Editing a nanobody against a Saccharothrix DUF3224 protein

The nanobody in this study covered a patch of beta strands and neighbouring loops on a DUF3224 domain-containing protein from Saccharothrix. That surface offered a mix of aromatic rings, charged side chains and backbone groups available for hydrogen bonding. All structures and binding outcomes described here came from computation, not experiment.

Target sequence: MGTQAKSDFEILTWDQDALPGADGGVMATRTTSRHRLSGDIEGEAVAELLMAHAGETYAGIMGMFRVTGSIAGRSGTFVLRNNAVFESGAVRGEVSVVPGSATGELAGLSGDGEYRSEGTRAGVITLDYDLG

Starting nanobody sequence: QVQLVESGGGLVQAGGSLRLSCAASESISSNYYMGWFRQAPGPEREFVATIKWNKDNTYYRNSVKGRFTISRDNAKNTVYLQMNNMKPEDTAVYYCAAGIIGLFYNAADVDYWGQGTQVTVSS

The predicted pose of the binder on its target:
Amino acid sequence: MGTQAKSDFEILTWDQDALPGADGGVMATRTTSRHRLSGDIEGEAVAELLMAHAGETYAGIMGMFRVTGSIAGRSGTFVLRNNAVFESGAVRGEVSVVPGSATGELAGLSGDGEYRSEGTRAGVITLDYDLG
Amino acid sequence: QVQLVESGGGLVQAGGSLRLSCAASESISSNYYMGWFRQAPGPEREFVATIKWNKDNTYYRNSVKGRFTISRDNAKNTVYLQMNNMKPEDTAVYYCAAGIIGLFYNAADVDYWGQGTQVTVSS
């Protein structure tokens, strides 16, 4: 059991486009978004997300977050793999640190976490992490 | 404080057309989506159409695709909803909406609402 980091996140921008070649039955979209992180993780995350919309109240979401900032005062960058669901106004996601992606004082970072929004532009992320 | 004012609602025969307008009281951020929700008798506002303010990215509820067209005039801070081939099930109060998030399925993510304009489609 490693150390847990807990942070608030806030969506700053959201740029969503339909993917080319989508059929008329299922809408697939690509989103680039920027987030502010505050708390144990401090900094900014850039999300690149692919979403498959099943009806108007559900989407499967996959992609990555590229984080620049610090964890508990240790500065660097890292990438989180993201697998999430949007359902009825809320997003729930599971994340893991991509092995070998961390730089700076975060070199060797590993971990798994989750995040949750509540139909707003904000939410909470937790990451159980280890620095090697 | 941004205010959104709708106009163009009214009574129309089935198969007919109406055009709704929504003027914003001041310039909307280029990262915003503007669009329309509607509320028929019942508890929830449902998404109708949205357009990204500085692009021609448009999204529509499936039941209105091919019949409704959303467009914008940035110089007038205005979005339009052209509604063609209208059906009785299109009867609703139509609300202009604006927000940062393009997840237009969730009314809770809307930052600004208009007051609503009634649209009634008679058979």
């Amino acid at each position: 059991m490693g150390t847990q980091a807990k942070s608030d996140f806030e969506i700053l921008t959201w740029d969503q486009d339909a993917l080319p070649g989508a059929d008329g039955g299922v809408m697939a979209t690509r989103t680039t978004s920027r987030h502010r992180l505050s708390g144990d993780i401090e900094g900014e995350a850039v999300a690149e997300l692919l979403m498959a919309h099943a009806g108007e109240t559900y989407a499967g979401i996959m992609g990555m977050f590229r984080v620049t900032g610090s964890i508990a005062g240790r500065s660097g960058t890292f990438v989180l793999r993201n697998n999430a669901v949007f359902e009825s106004g809320a997003v729930r996601g599971e994340v893991s640190v991509v092995p070998g992606s961390a730089t700076g004082e975060l070199a060797g970072l590993s971990g798994d976490g989750e995040y949750r929004s509540e139909g707003t532009r904000a939410g909470v992320i937790t990451l159980d992490y280890d620095l090697g | 404080q941004v205010q959104l004012v709708e106009s163009g609602g009214g009574l129309v025969q089935a198969g007919g057309s109406l055009r709704l307008s929504c003027a914003a009281s001041e310039s909307i951020s280029s990262n915003y989506y503007m669009g329309w929700f509607r509320q028929a008798p019942g508890p929830e506002r449902e998404f109708v159409a949205t357009i990204k303010w500085n692009k021609d990215n448009t999204y529509y509820r499936n039941s209105v695709k091919g019949r409704f067209t959303i467009s914008r005039d940035n110089a007038k801070n205005t979005v339009y909803l052209q509604m063609n081939n209208m059906k009785p099930e299109d009867t609703a109060v139509y609300y202009c909406a604006a927000g940062i998030i393009g997840l237009f399925y969730n009314a809770a993510d809307v930052d600004y609402w208009g007051q609503g304009t009634q649209v009634t489609v008679s058979s």

Residues are numbered sequentially along each chain, not by an antibody scheme. Each design was made from the best one so far, called the template, and compared with it.

The first design carried Y33Q in CDR1, where the tyrosine had hydrogen-bonded to the backbone of target Q16. With this edit, the nanobody was expected to bind less well. Its position on the target became uncertain, so no new contacts could be read. Glutamine can also donate a hydrogen bond, but it may have lacked the reach and rigidity of the ring.

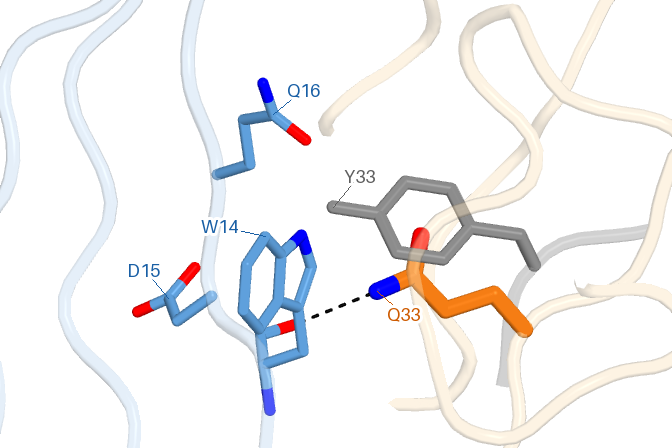
Y33Q beside target W14, D15 and Q16, with the old side chain in gray, the new one in orange and target residues in blue. These views use one predicted model apiece and draw its polar contacts as dashes; some don't hold up in repeat predictions, and the text doesn't count them.

Y105S replaced a CDR3 tyrosine that lay against target H53 and E56. The edit was predicted to weaken binding. No dependable model of the complex emerged, but serine was probably too small to cover the surface that the ring had occupied.

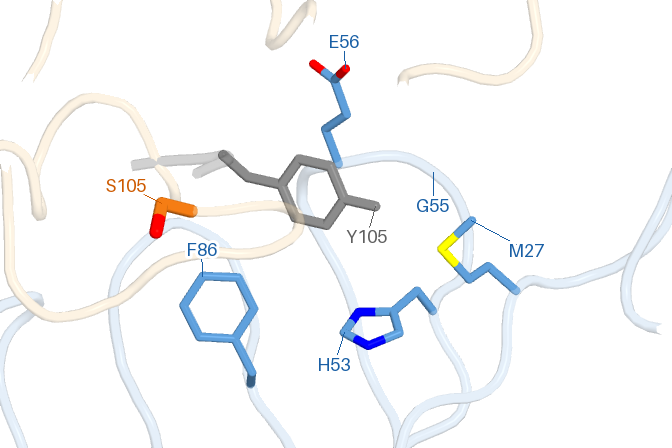
Y105S near target M27, H53, E56 and F86.

I101L altered a CDR3 residue that rested on target W14 and R121. In the calculations, binding worsened. The new contacts could not be established. Because leucine and isoleucine differ only in where they branch, the result suggested that shape mattered here as well as hydrophobicity.

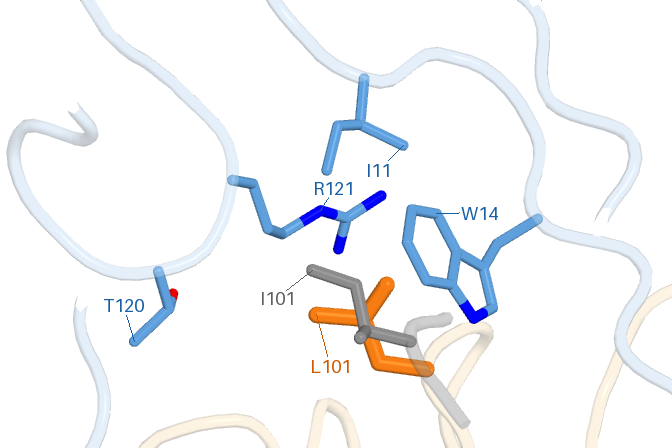
I101L among target I11, W14, T120 and R121.

N57R changed a CDR2 asparagine that hydrogen-bonded to target D17 and to the backbone of target Q16. The predicted consequence was weaker binding, and the nanobody could not be placed reliably. An arginine near an aspartate looks attractive on paper, but its long side chain may not have fitted where a short amide had made close hydrogen bonds.

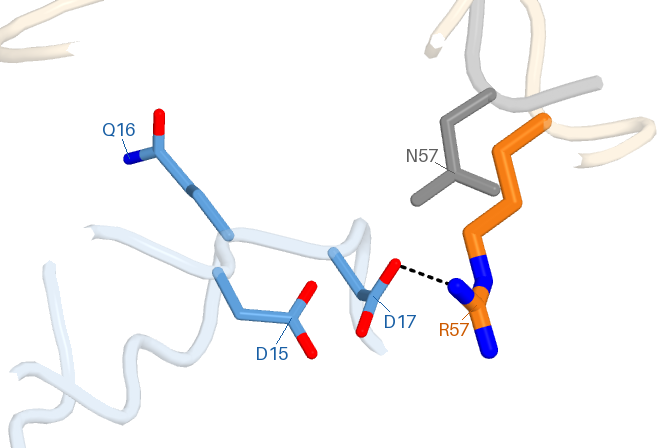
N57R alongside target D15, Q16 and D17.

L103Y put an aromatic ring in place of a CDR3 leucine that leaned on target W14. This design was predicted to perform much like the template. The tyrosine lay against target H53 instead, and binder D109 came into contact with target T120. The contacts gained and lost may have roughly balanced, and the starting sequence remained the template.

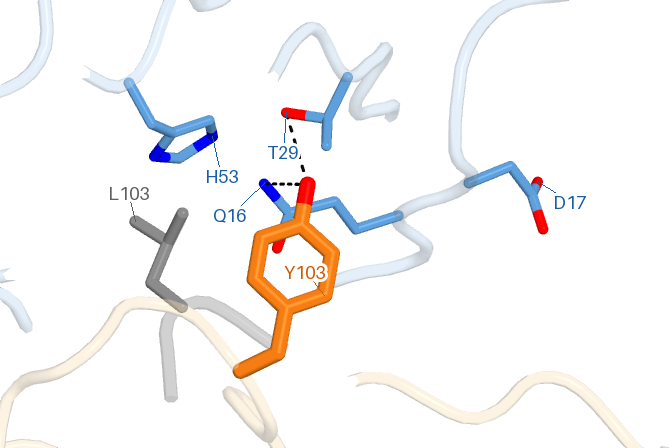
L103Y near target Q16, D17, T29 and H53, with the old binder laid onto the new pose.

G99R added a long side chain at a CDR3 position that had made no consistent contact with the target. With this edit, the nanobody was expected to bind better. The arginine only grazed target W14 and Q16, but the contacts around it shifted. Binder I101 reached target I11, the backbone of binder G102 hydrogen-bonded to target W14, and binder Y105 hydrogen-bonded to target H53, while binder I100 lost its packing against target R121. The benefit was probably indirect, since replacing a flexible glycine can change how a whole loop sits. This design became the template.

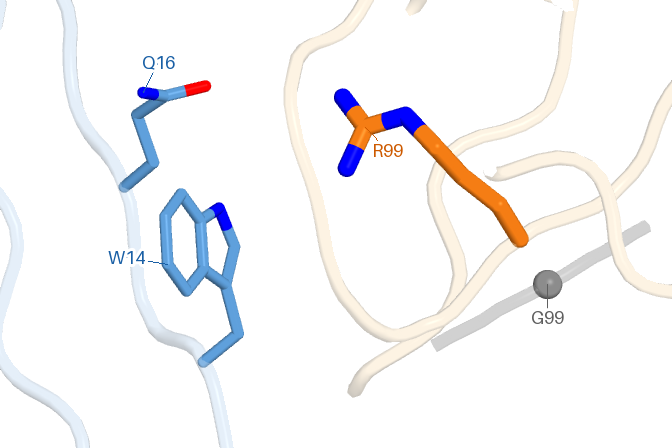
G99R next to target W14 and Q16.

The next design combined R99S, G102K and F104G in CDR3. In the template, R99 brushed target W14 and Q16, G102 made its backbone bond to target W14, and F104 lay on target M27 and H53. Together the edits were predicted to weaken binding greatly, and they yielded no trustworthy pose. Removing one glycine and introducing another could have reshaped the loop, but this design alone could not assign blame.

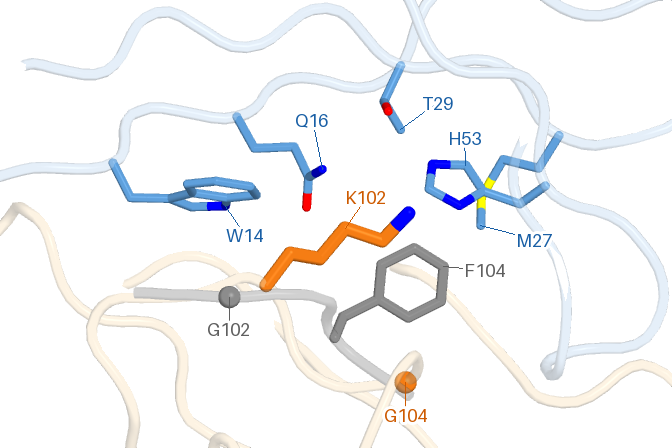
G102K and F104G near target W14, Q16, M27 and H53, with the variant laid onto the template's pose.

L103F changed the CDR3 leucine that, in this template, touched target F86. Modelled binding worsened sharply. There was no reliable structure to explain why. Ring size alone seemed an unlikely cause, because tyrosine had been tolerated here in the starting sequence, so the effect may have depended on the surrounding loop.

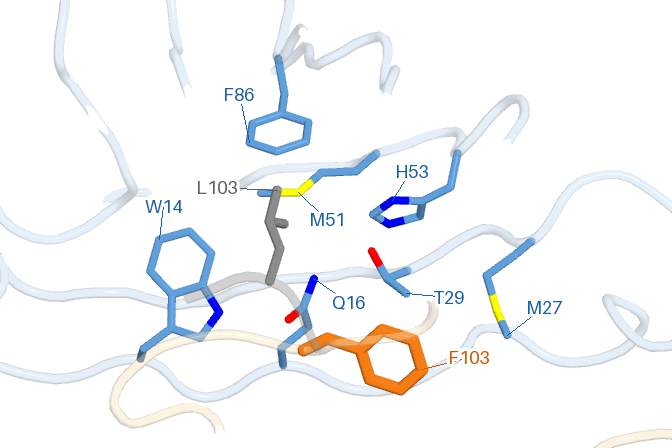
L103F among target W14, M27, M51, H53 and F86.

A108V enlarged a CDR3 alanine that had no lasting contact with the target. The computed consequence was preserved binding. The valine only skimmed target G119, suggesting a position at the rim of the interface where a little extra bulk mattered little. The edit was not carried forward.

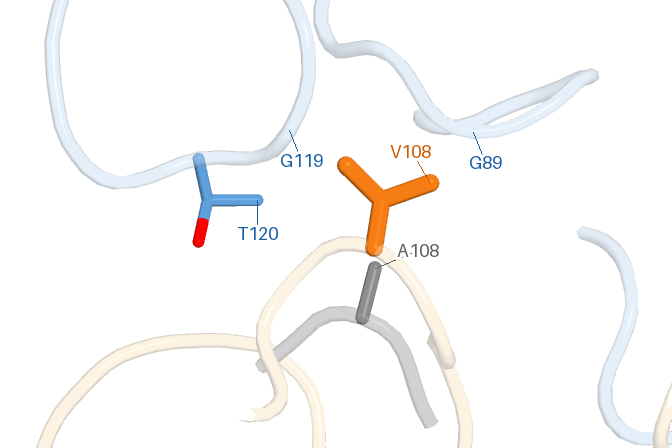
A108V near target G89, G119 and T120.

G102K was then made alone, at the glycine whose backbone bonded to target W14. The design was predicted to fall far short of the template, and its bound position was unresolved. Glycine permits close approaches and backbone angles that other residues resist, and either property may have been needed against this strand. This edit could by itself have accounted for the loss in the earlier triple design, although that did not clear the other two edits.

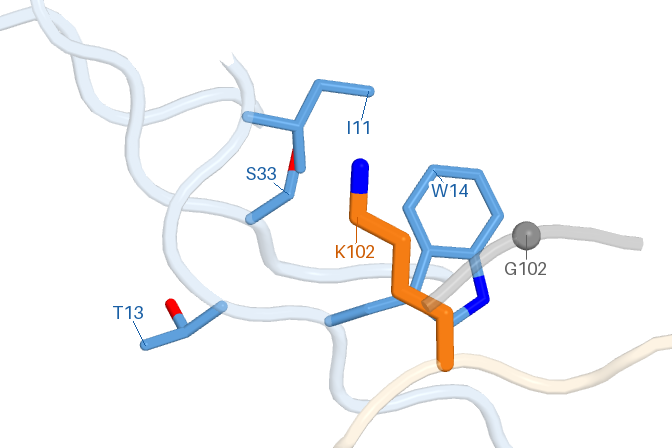
G102K near target I11, T13, W14 and S33, with the variant laid onto the template's pose.

K52H replaced a CDR2 lysine that formed a salt bridge with target D15. With histidine there, the nanobody was expected to bind more weakly. The new residue made only glancing contact with target D15 and Q16, and binder F104 exchanged its contact with target H53 for one with Q16. Histidine is shorter than lysine and mostly uncharged at neutral pH, so the lost salt bridge was the likely cost.

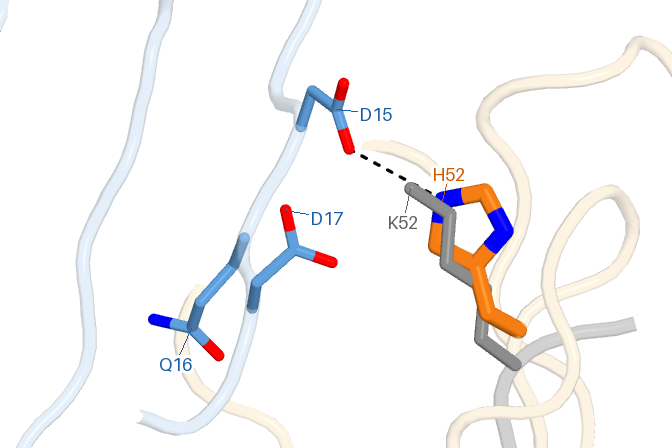
K52H facing target D15, Q16 and D17.

I100R put a charged residue in place of a CDR3 isoleucine that only just reached target W14. The edit was predicted to weaken binding severely. The complex could not be modelled with confidence, so the contacts offered no explanation. The template still carried G99R alone.

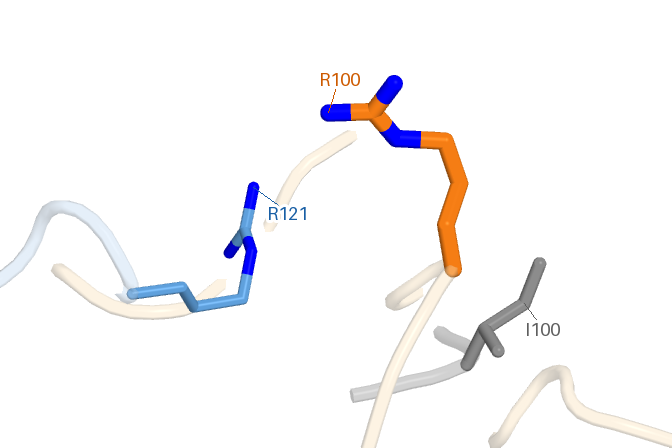
I100R beside target R121.

K52R, L103F and F104P were made together. In the template, K52 paired with target D15, L103 touched target F86, and F104 rested on target M27 and H53. In the calculations, binding improved. R52 formed salt bridges with both D15 and D17 of the target, a role suited to arginine's broad charged group. F103 settled among target W14, M51, H53, I61, F86, V91 and T120, a largely hydrophobic site, while P104 lightly touched target Q16.

Since L103F alone had been strongly unfavourable, its effect evidently depended on the accompanying edits. Proline may have bent the loop so that the ring could enter the site, or R52 may have anchored a suitable pose, but no design separated these possibilities. All three edits joined G99R in the template.

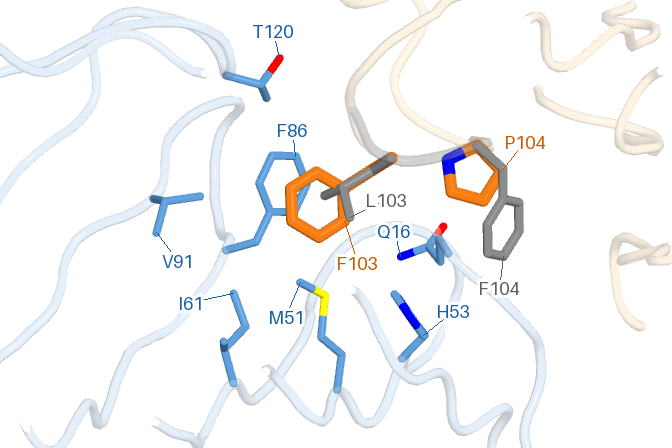
L103F and F104P with target Q16, M51, H53, I61, F86, V91 and T120.

Another design combined Y59F in CDR2 with G102D and Y105R in CDR3. Y59 had lain on target M27, and G102 had kept its backbone bond to target W14. Y105 had hydrogen-bonded to target H53 while pressing against it and target E56, T57 and F86. The predicted consequence was much weaker binding, with no credible pose. Earlier losses at binder positions 102 and 105 made those edits the likelier causes, and the effect of Y59F remained unknown.

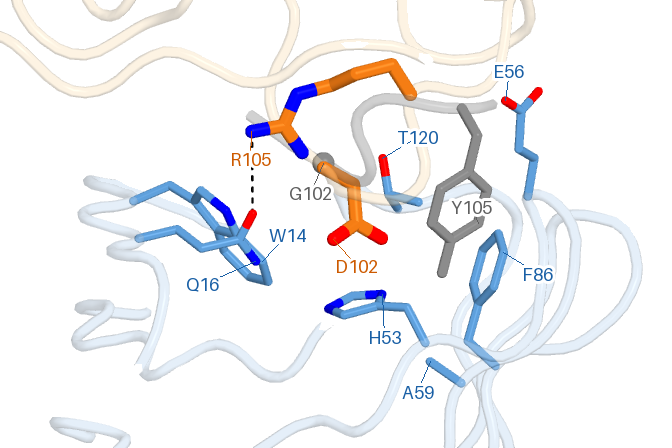
Y105R and G102D near target W14, Q16, H53, E56 and F86.

R52S, I100L and D109Y came next. R52 had bridged target D15 and D17, and I100 had grazed target W14 and R121. D109, in CDR3, had touched and hydrogen-bonded to target T120 and made a backbone hydrogen bond with target R121. The design was predicted to underperform the template by a wide margin. S52 made no consistent contact, L100 only brushed target L12, W14 and R121, and Y109 lay against target F86 and G119. Binder K55 gained a salt bridge to target D15, but this probably did not repay the polar contacts lost at positions 52 and 109. The share of each edit could not be separated.

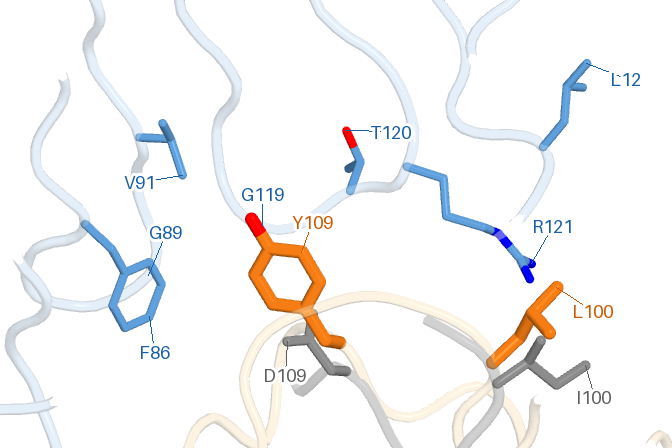
D109Y and I100L with target L12, F86, G119, T120 and R121.

F103I replaced the ring seated among target M51, H53, F86, V91 and their neighbours. With this edit, the nanobody was expected to bind far less well. No dependable pose was found. Isoleucine is hydrophobic too, but it is shorter and branches close to the backbone, so it probably could not fill the site as the flat ring had in this template.

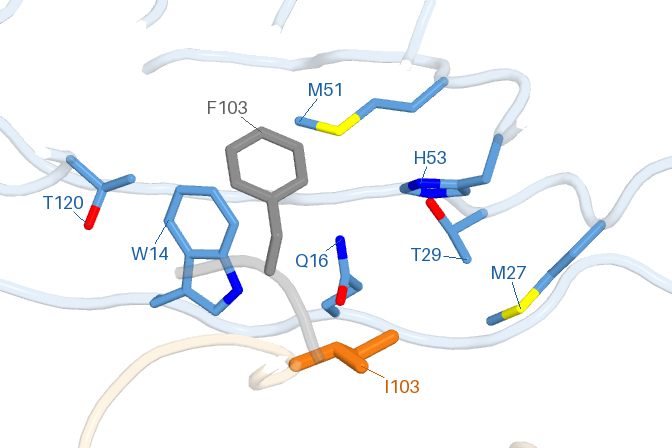
F103I near target W14, M51, H53 and T120, with the variant laid onto the template's pose.

I100R was made again, now in a template where the isoleucine lightly touched target W14 and R121. The edit was predicted to strengthen binding, and it was kept. R100 hydrogen-bonded to the backbone of target L12, although it sat near the like charge of target R121. Binder N57 gained contact with target A18, and binder F103 lost contact with target W14. The same edit had been strongly unfavourable before K52R, L103F and F104P were present, so those edits may have positioned the loop where the new hydrogen bond outweighed the repulsion.

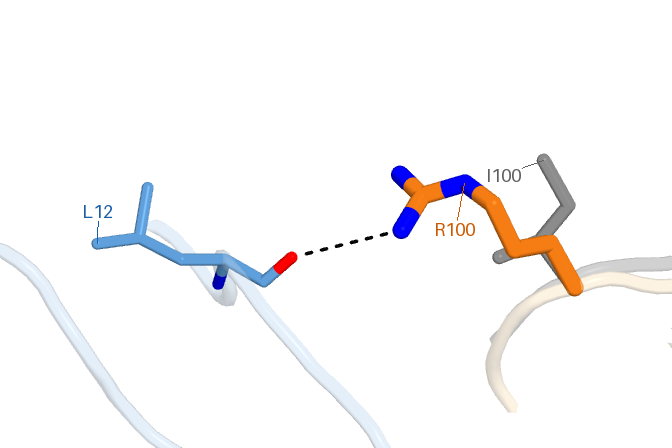
I100R beside target L12.

This design was the best overall. It carried K52R, G99R, I100R, L103F and F104P, its interface was modelled with confidence, and it was predicted to bind far better than the starting nanobody.

Final nanobody sequence: QVQLVESGGGLVQAGGSLRLSCAASESISSNYYMGWFRQAPGPEREFVATIRWNKDNTYYRNSVKGRFTISRDNAKNTVYLQMNNMKPEDTAVYYCAARRIGFPYNAADVDYWGQGTQVTVSS

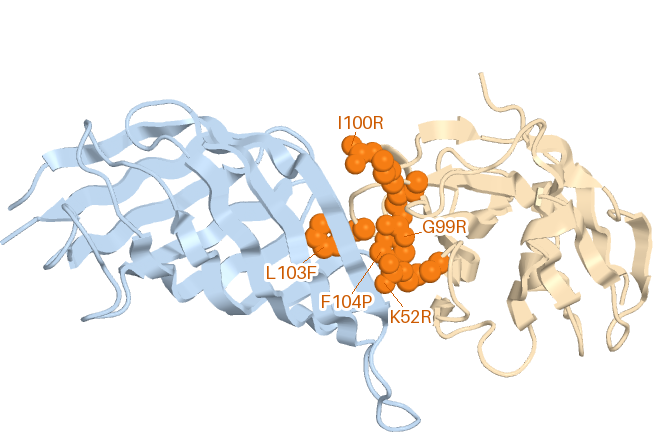
The whole final complex, with the target in pale blue, the binder in pale orange and the side chains that differ from the start as orange spheres.

Taken together, the predictions favoured a binder that hydrogen-bonded along the target backbone from L12 to A18, using Y33, R52, N57 and R100, with glycine at 102 and isoleucine at 101 held against target W14. They favoured positive side chains at binder positions 52 and 55, facing target D15 and D17, and the best design kept aspartates at 109 and 111, facing target T120 and R121. Aromatic rings supplied much of the packing, with binder F103 among target M51, H53, F86 and V91, and binder Y105 against target H53, E56 and F86. Arginine at 99, and possibly proline at 104, seemed to help by shaping CDR3.

The predictions disfavoured charged replacements for binder G102, smaller residues in place of the rings at 33, 103 and 105, leucine at 101, arginine at 57 and loss of the positive charge at 52. They favoured F103 and R100 only in the company of other edits, so a side chain rejected in one template could be worth testing again once its neighbours had changed.